The target is a YgiT-type zinc finger protein from a Candidatus Woesearchaeota archaeon, possibly a single domain of it. The binder is an antibody Fv. All structures and binding effects here come from computation, not measurement.

Target sequence: MKKCYICGKGELKKKIIPYKLYGIEVGKYKGEKCTKCGEVFYSEEEVDRMTKRVKELGLWGLETKTKVTKVGNSLDIRINKKIVEFLNIKQGEEVTIYPESKGKLVITI

Starting design: VH: EVQLVESGGGVVQPGGSLRLSCVASGFHVRVYNMNWVRQAPGKGLEWVAFVRGIVNSKYYAESVRGRFTISRDDSKNTVFLQMDSLRPEDTAIYYCAKEAQESGPDDRGRLFLHWGQGTLVTVSS VL: QSALTQPASVSGSPGQSITISCTGTSSDIGSLKYVSWYRQHPGEAPKAIIFDVSKRPSGISNRFSGSKFGNTASLTISGLQAEDEADYYCAALGNNHEVLFGGGTKVTVL

Computed backbone of the complex, before any changes:
């Protein structure tokens, strides 16, 4: 029985793990999960499969940087093409915009 | 046997550059959020940067944005911190830290369960 | 200043219990749901001693406990011992994917 490499007390048990990015399930992968701390370890082969699937789903490079621009007396933020395609945003669609904190702006599609 | 070993620290003049390395063993760095955390002499901990597991997105503290670049080389299981335009206030011990996760990089609240021993960076004229 | 406020120092005698507070002082603090605590002995790297508010990593004595109430997390060290003399940092999620550390509390064992 393998002991957890992080906590040292739990045993590593083989499990199928649903792996998520940005709240989206990428797929299910073979991992070893610690019975106490819950940390999961993956083989290189599984990480290769995981990475390939992330790219197929369009999640790679989805987070981008853009600059705020001024249009007339207001400020605009350009939504990157990858984000538009991923979220299926259409011209003319109404969205809700609100601050979640002083450093975080949320747009609900 | 999870291990993180930092290297590349040293003494440099203001405006100079250094590249730190963090070599990992016992896990694949590309799956987990990997972080740099620094501590100026006699001061507290300050988060510096992290690279997000799998998708390789990169995030920086405001104090280093535009000057520091985090990266990883998955074939060498190594995380780097390229530090440019160094300032005296960047003087610190720089730690590499692995985050815990279960089913993805967002599910454990950015917990640093494993730390290296750090490498010292001194920026002085 | 830190977005998480900790007392600069706390002291106690061997066998006593002490409590270190960690209070969110900014709207930039997300949630204390995942508050963690790190202990740092002089010359050493920090070590996680509490995560998810109240859970202990393997190898951490049950003399360490954590809790939260409102916007304040607390670390309690019972049965204070000489090796507990160290710096203690709380940490929480901030905005924009950052981790925010408290300013640290020096614990002295008298």
């Amino acid at each position: 029985m393998k002991k957890c490499y992080i906590c040292g007390k739990g045993e590593l048990k083989k499990k199928i793990i649903p792996y998520k990015l940005y709240g989206i399930e990428v797929g299910k992968y073979k991992g070893e999960k610690c019975t106490k701390c819950g940390e999961v370890f993956y083989s290189e082969e599984e990480v290769d499969r995981m990475t390939k699937r992330v790219k197929e789903l369009g999640l790679w490079g989805l987070e981008t940087k853009t600059k705020v621009t001024k249009v007339g007396n207001s400020l605009d933020i350009r939504i990157n093409k990858k984000i538009v395609e991923f979220l299926n945003i259409k011209q003319g669609e109404e969205v809700t915009i609100y601050p979640e904190s002083k450093g975080k702006l949320v747009i609900t599609i | 046997e999870v291990q993180l070993v930092e290297s590349g620290g040293g003494v440099v003049q203001p405006g100079g550059s250094l590249r730190l390395s963090c070599v990992a063993s016992g896990f694949h760095v590309r799956v987990y959020n990997m972080n740099w955390v620094r501590q100026a002499p006699g001061k507290g901990l300050e988060w510096v940067a992290f690279v997000r597991g799998i998708v390789n997105s990169k995030y920086y503290a405001e104090s280093v944005r535009g000057r520091f670049t985090i990266s990883r080389d998955d074939s060498k299981n190594t995380v780097f911190l390229q530090m440019d335009s160094l300032r005296p206030e960047d003087t610190a011990i720089y730690y590499c830290a692995k985050e815990a996760q279960e089913s993805g990089p967002d599910d454990r609240g950015r917990l640093f369960l494993h730390w290296g021993q750090g490498t010292l960076v001194t920026v002085s004229s | 200043q830190s977005a998480l406020t900790q007392p600069a120092s706390v002291s106690g005698s061997p066998g006593q219990s002490i409590t270190i507070s960690c209070t969110g002082t900014s709207s930039d603090i997300g949630s204390l749901k995942y508050v963690s605590w790190y202990r740092q002995h002089p010359g050493e790297a920090p070590k996680a001693i509490i995560f998810d508010v109240s859970k202990r990593p393997s190898g951490i004595s049950n003399r360490f406990s954590g809790s939260k109430f409102g916007n304040t997390a607390s670390l309690t060290i019972s049965g204070l011992q000489a090796e507990d003399e160290a710096d203690y940092y709380c940490a929480a999620l901030g905005n924009n994917h950052e981790v925010l550390f408290g300013g640290g509390t020096k614990v002295t064992v008298l």

Numbering runs sequentially along each chain, and residues without a VH or VL label are the target's.

VH makes most of the starting interface. In CDR-H1, VH Phe27 rests on Phe41 and VH Arg30 forms a salt bridge with Asp48. In CDR-H2, VH Ile54 sits against Tyr19, Leu21, Met50 and Val54. In CDR-H3, VH Lys98 pairs with Glu39, while the backbones of VH Gln101 and VH Ser103 hydrogen-bond to Glu39 and Lys20, respectively. VL touches Cys7 and Ser101.

## Mutant 1

Relative to the start, swapping VH glutamine 101 to histidine weakens the predicted association. The histidine keeps the backbone bond to Glu39, packs against Val40 and Tyr42, and hydrogen-bonds to Tyr42. However, VH Val31, Ser103 and Pro105 lose contacts along the Tyr19–Leu21 strand, so fitting the ring may unsettle its neighbours. The starting design stays.

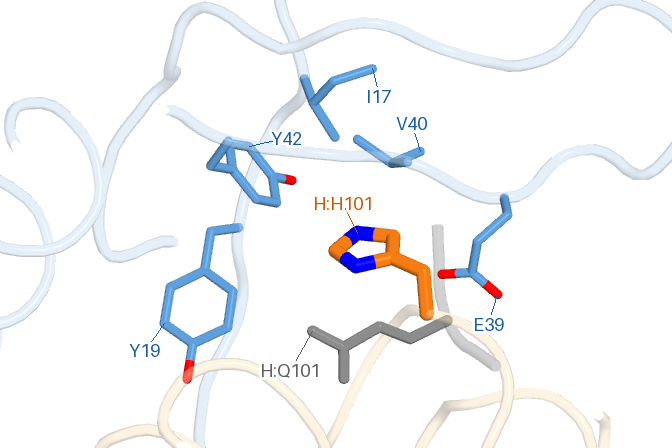
VH glutamine 101 to histidine near Tyr19, Glu39, Val40 and Tyr42, with the old side chain gray, the new one orange and target residues blue. Here and below, any dashes link polar atoms that lie close in one sampled model; a bond that most other predictions lack is treated as absent in the text.

## Mutant 2

Carrying VH glycine 26 to isoleucine, the binder is predicted to bind better than the start. The CDR-H1 glycine only grazes Tyr5 and Phe41, whereas isoleucine packs against Tyr5, probably covering its ring with useful hydrophobic surface. VH Glu102 also settles against Lys33. This becomes the best design so far.

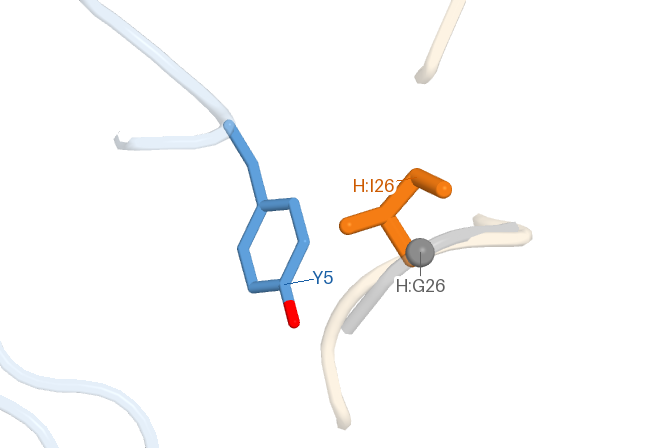
VH glycine 26 to isoleucine beside Tyr5.

## Mutant 3

Given VH isoleucine 54 to tryptophan and VH histidine 114 to methionine, the binder is predicted to bind worse than the best design so far. Tryptophan keeps the isoleucine's partners, adds Leu21 and Thr51, and hydrogen-bonds to Tyr19. Methionine lies on Ile6 as the histidine did. Meanwhile, VH Glu102 loses its salt bridge to Lys33 and VH Ser103 its bond to Lys20. The bulky indole may displace CDR-H3, but either swap could be responsible. Both are dropped.

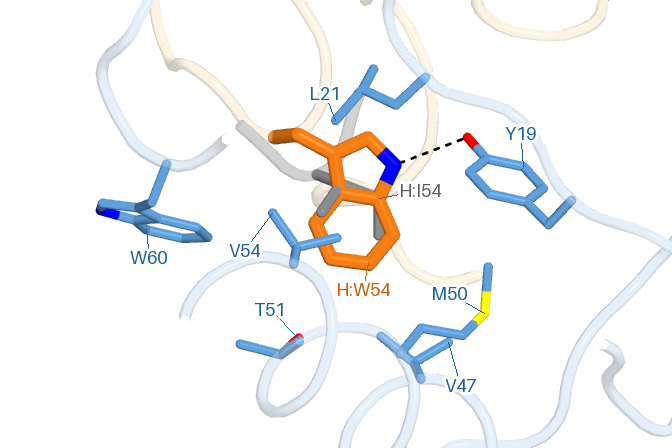
VH isoleucine 54 to tryptophan among Tyr19, Leu21, Met50, Thr51 and Val54.

## Mutant 4

Against the best design so far, VH glutamate 99 to aspartate with VH alanine 100 to proline weakens the modelled association. Both original CDR-H3 residues brush Glu39, and neither replacement holds a steady contact. The backbone bonds to Glu39 and Lys20 disappear. Proline's restricted backbone could reshape the loop, though the aspartate may contribute too. Neither is kept.

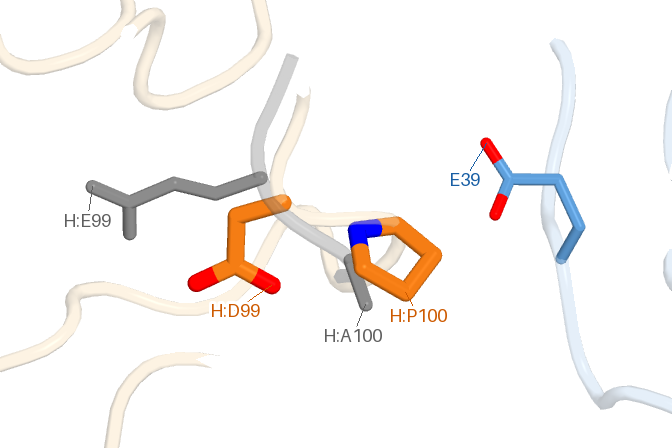
VH glutamate 99 to aspartate and VH alanine 100 to proline near Glu39.

## Mutant 5

With VH phenylalanine 27 to tyrosine and VH glutamate 99 to arginine, the binder is expected to bind better than the best design so far. Tyrosine preserves the aromatic packing on Phe41, while arginine finds no stable partner. Elsewhere, VH Arg52 packs against Glu63 and VH Asp106 bonds to the Tyr22 backbone. Removing a negative charge near Glu39 may help, but the swaps' contributions cannot be separated. Both carry forward, joining VH Ile26.

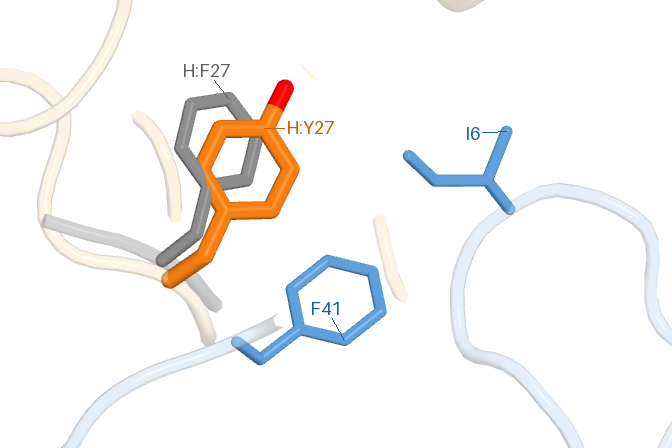
VH phenylalanine 27 to tyrosine with Ile6 and Phe41.

## Mutant 6

If VH proline 105 is swapped to arginine, predicted binding stays about level with the best design so far. The CDR-H3 proline lies on Tyr19 and Leu21, whereas arginine has no lasting contact, and the Lys20 bond goes too. New contacts may compensate, including a backbone bond from VH Val2 to Tyr5 and packing of VH Val31 on Met50. The proline stays.

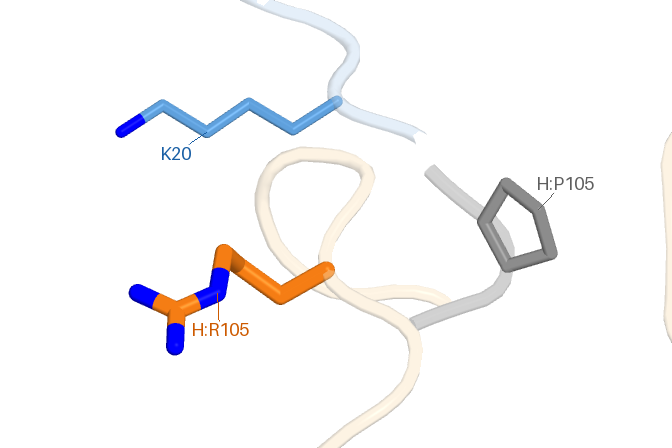
VH proline 105 to arginine near Lys20, with the old binder laid onto the new pose.

## Mutant 7

Relative to the best design so far, VH lysine 98 to threonine greatly weakens the computed association. Lysine packs on Ile6 and forms a salt bridge with Glu39, and the short, neutral threonine does neither. CDR-H3 also loses its backbone bonds to Glu39 and Lys20, suggesting that the lysine anchors the loop. The swap is dropped.

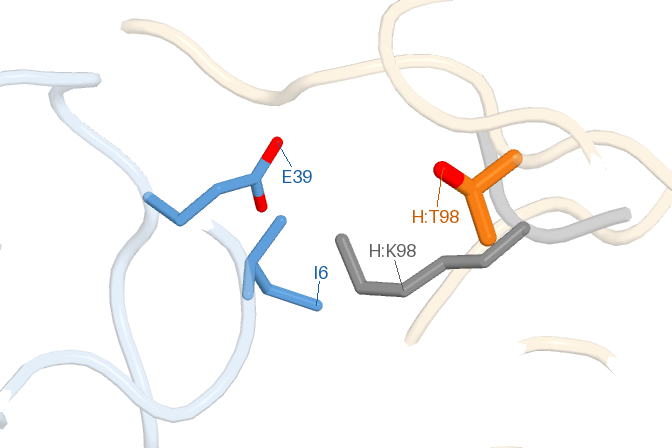
VH lysine 98 to threonine with Ile6 and Glu39.

## Mutant 8

Carrying VH serine 103 to aspartate, the binder is predicted to bind much like the best design so far. The backbone bond to Lys20 gives way to a faint touch on Pro18, while VH Arg30 gains a bond to the Glu44 backbone and VH Val31 reaches Met50. The Lys20 bond therefore seems replaceable. The serine stays.

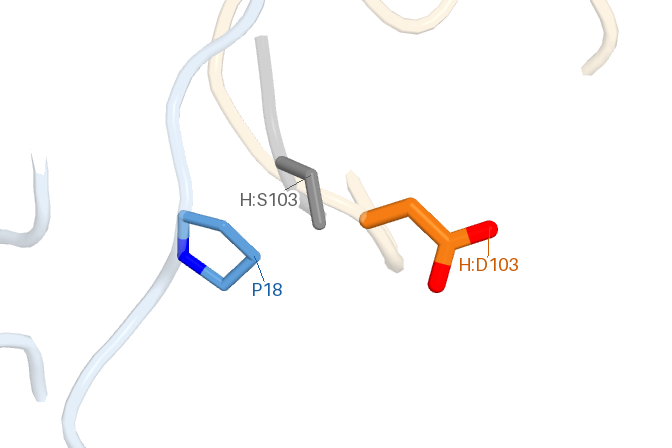
VH serine 103 to aspartate beside Pro18.

## Mutant 9

Given VH isoleucine 26 to valine and VH aspartate 106 to phenylalanine, the binder is expected to bind worse than the best design so far. Valine still packs on Tyr5, though with a smaller side chain. Phenylalanine gives up the aspartate's bond to the Tyr22 backbone and finds no steady partner. Either change could account for the decline, and neither is kept.

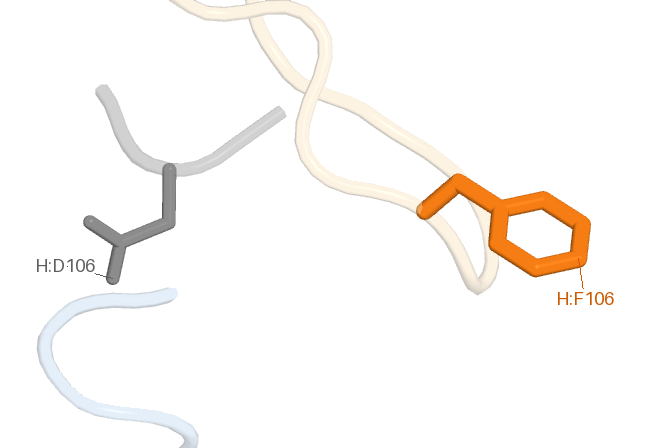
VH aspartate 106 to phenylalanine, with the old binder laid onto the new pose and no target residue close enough to draw.

## Mutant 10

Compared with the best design so far, VH arginine 52 to serine with VH serine 103 to leucine sharply weakens the predicted association. The CDR-H2 arginine packs on Tyr22 and Glu63 and forms a salt bridge with the latter, all of which serine loses. Leucine trades the Lys20 bond for packing on Tyr19, Tyr42 and Met50, while VH Ile54 and Pro105 lose Tyr19. The missing charge pair and crowding by leucine are both plausible causes. Both swaps are dropped.

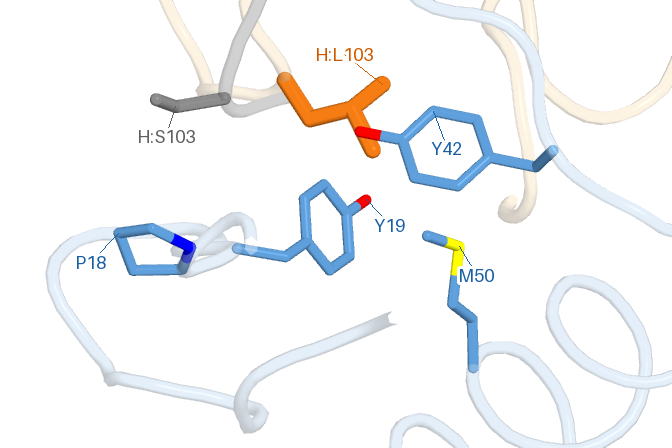
VH serine 103 to leucine among Pro18, Tyr19, Tyr42 and Met50.

## Mutant 11

With VH arginine 30 to serine and VH alanine 100 to proline, the binder is expected to bind far worse than the best design so far. Serine only skims Val47, where arginine packed, and the Asp48 salt bridge is gone. As in mutant 4, the proline loses touch with Glu39 and the backbone bonds to Glu39 and Lys20 vanish. A lost charge pair may be compounding a distorted loop. Neither swap is kept.

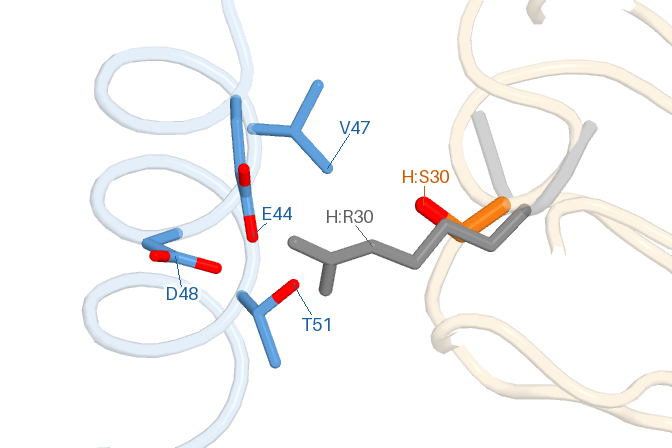
VH arginine 30 to serine facing Glu44, Val47, Asp48 and Thr51.

## Mutant 12

If given VH lysine 98 to alanine and VH glutamine 101 to phenylalanine, the binder is predicted to bind far worse than the best design so far. Alanine loses both Ile6 and the Glu39 salt bridge. Phenylalanine packs on Tyr19 but gives up the backbone bond to Glu39. Mutant 7 suggests that losing the lysine could suffice, although a ring at VH 101 also fared worse in mutant 1. Both are dropped.

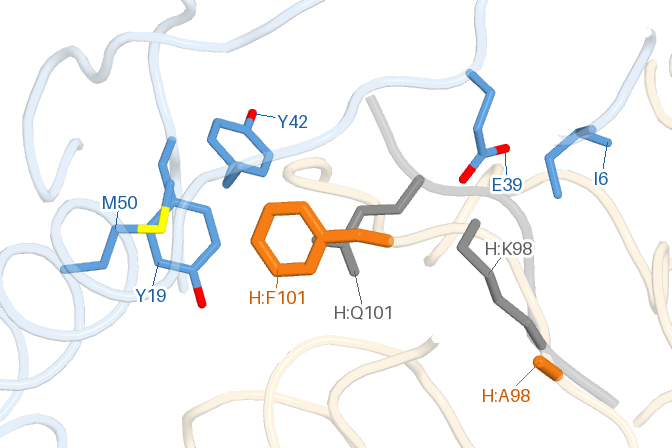
VH lysine 98 to alanine and VH glutamine 101 to phenylalanine with Ile6, Tyr19, Glu39 and Tyr42.

## Mutant 13

Relative to the best design so far, VH tyrosine 32 to phenylalanine with VH leucine 113 to phenylalanine weakens the modelled association. Without its hydroxyl, the ring at VH 32 in CDR-H1 no longer bonds to the Val40 backbone. In CDR-H3, the ring at VH 113 loses the leucine's packing on Glu39. Both losses lie along one target strand and either may matter. Neither swap is kept.

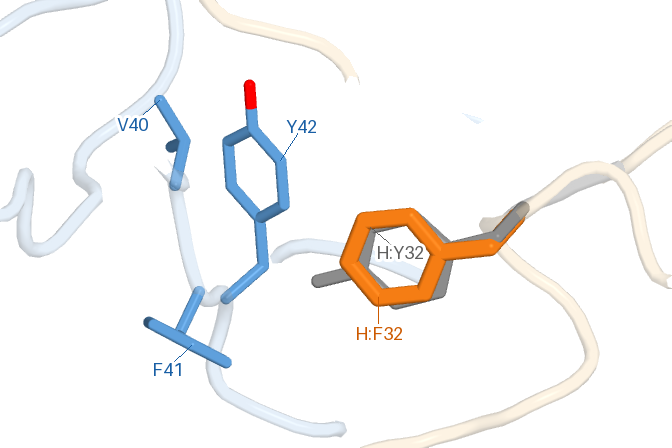
VH tyrosine 32 to phenylalanine beside Val40, Phe41 and Tyr42.

## Mutant 14

Carrying VH isoleucine 54 to phenylalanine and VH alanine 100 to lysine, the binder is predicted to bind far worse than the best design so far. Phenylalanine extends the isoleucine's packing to Thr51 and Trp60, and lysine rests on Gly38 instead of brushing Glu39. However, VH Gln101 loses its bond to Glu39 and VL Asn95 its bond to Ser101. Added bulk at either site may shift the binder, but the contacts do not settle the cause. Both are dropped.

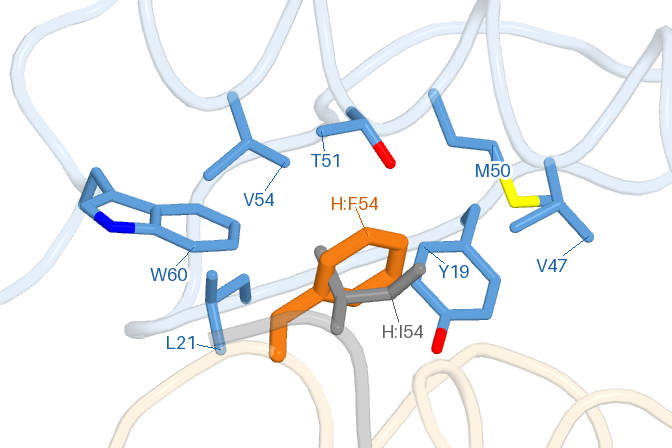
VH isoleucine 54 to phenylalanine among Tyr19, Met50, Thr51, Val54 and Trp60.

## The final design

The best design overall is mutant 5, carrying VH glycine 26 to isoleucine, phenylalanine 27 to tyrosine and glutamate 99 to arginine. It is predicted to bind far better than the start, with moderate confidence in the modelled interface.

Final design: VH: EVQLVESGGGVVQPGGSLRLSCVASIYHVRVYNMNWVRQAPGKGLEWVAFVRGIVNSKYYAESVRGRFTISRDDSKNTVFLQMDSLRPEDTAIYYCAKRAQESGPDDRGRLFLHWGQGTLVTVSS VL: QSALTQPASVSGSPGQSITISCTGTSSDIGSLKYVSWYRQHPGEAPKAIIFDVSKRPSGISNRFSGSKFGNTASLTISGLQAEDEADYYCAALGNNHEVLFGGGTKVTVL

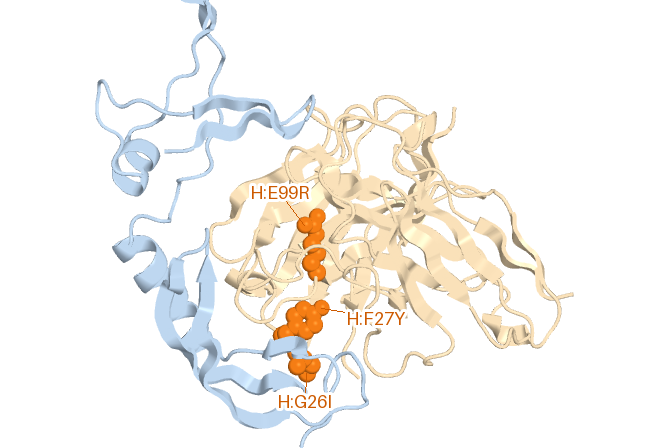
The final complex, with the target pale blue, the binder pale orange and side chains that differ from the start as orange spheres.

## What this target wants

The predictions favor long, positive side chains facing the target's acidic residues. The clearest case is VH Lys98 at Glu39. VH Arg30 at Asp48 and VH Arg52 at Glu63 also appear important, though each was replaced only alongside another swap.

They also favor hydrophobic cover for Tyr5 from VH Ile26, an aromatic ring on Phe41 at VH 27, and the VH Tyr32 hydroxyl on the Val40 backbone. VH Ile54 appears large enough for the Tyr19, Met50 and Val54 patch. In CDR-H3, the favored combination is Arg99, Ala100 and Gln101, with the backbone bond to Glu39 intact. VH 103 tolerates aspartate and VH 105 tolerates arginine, without predicted gain.

The predictions discourage shortening the salt-bridging residues, placing proline or lysine at VH 100, and adding rings at VH 54 or 101, though most of this evidence comes from paired swaps. Extra contacts at one position repeatedly coincide with losses elsewhere, so each swap is best judged across the whole interface.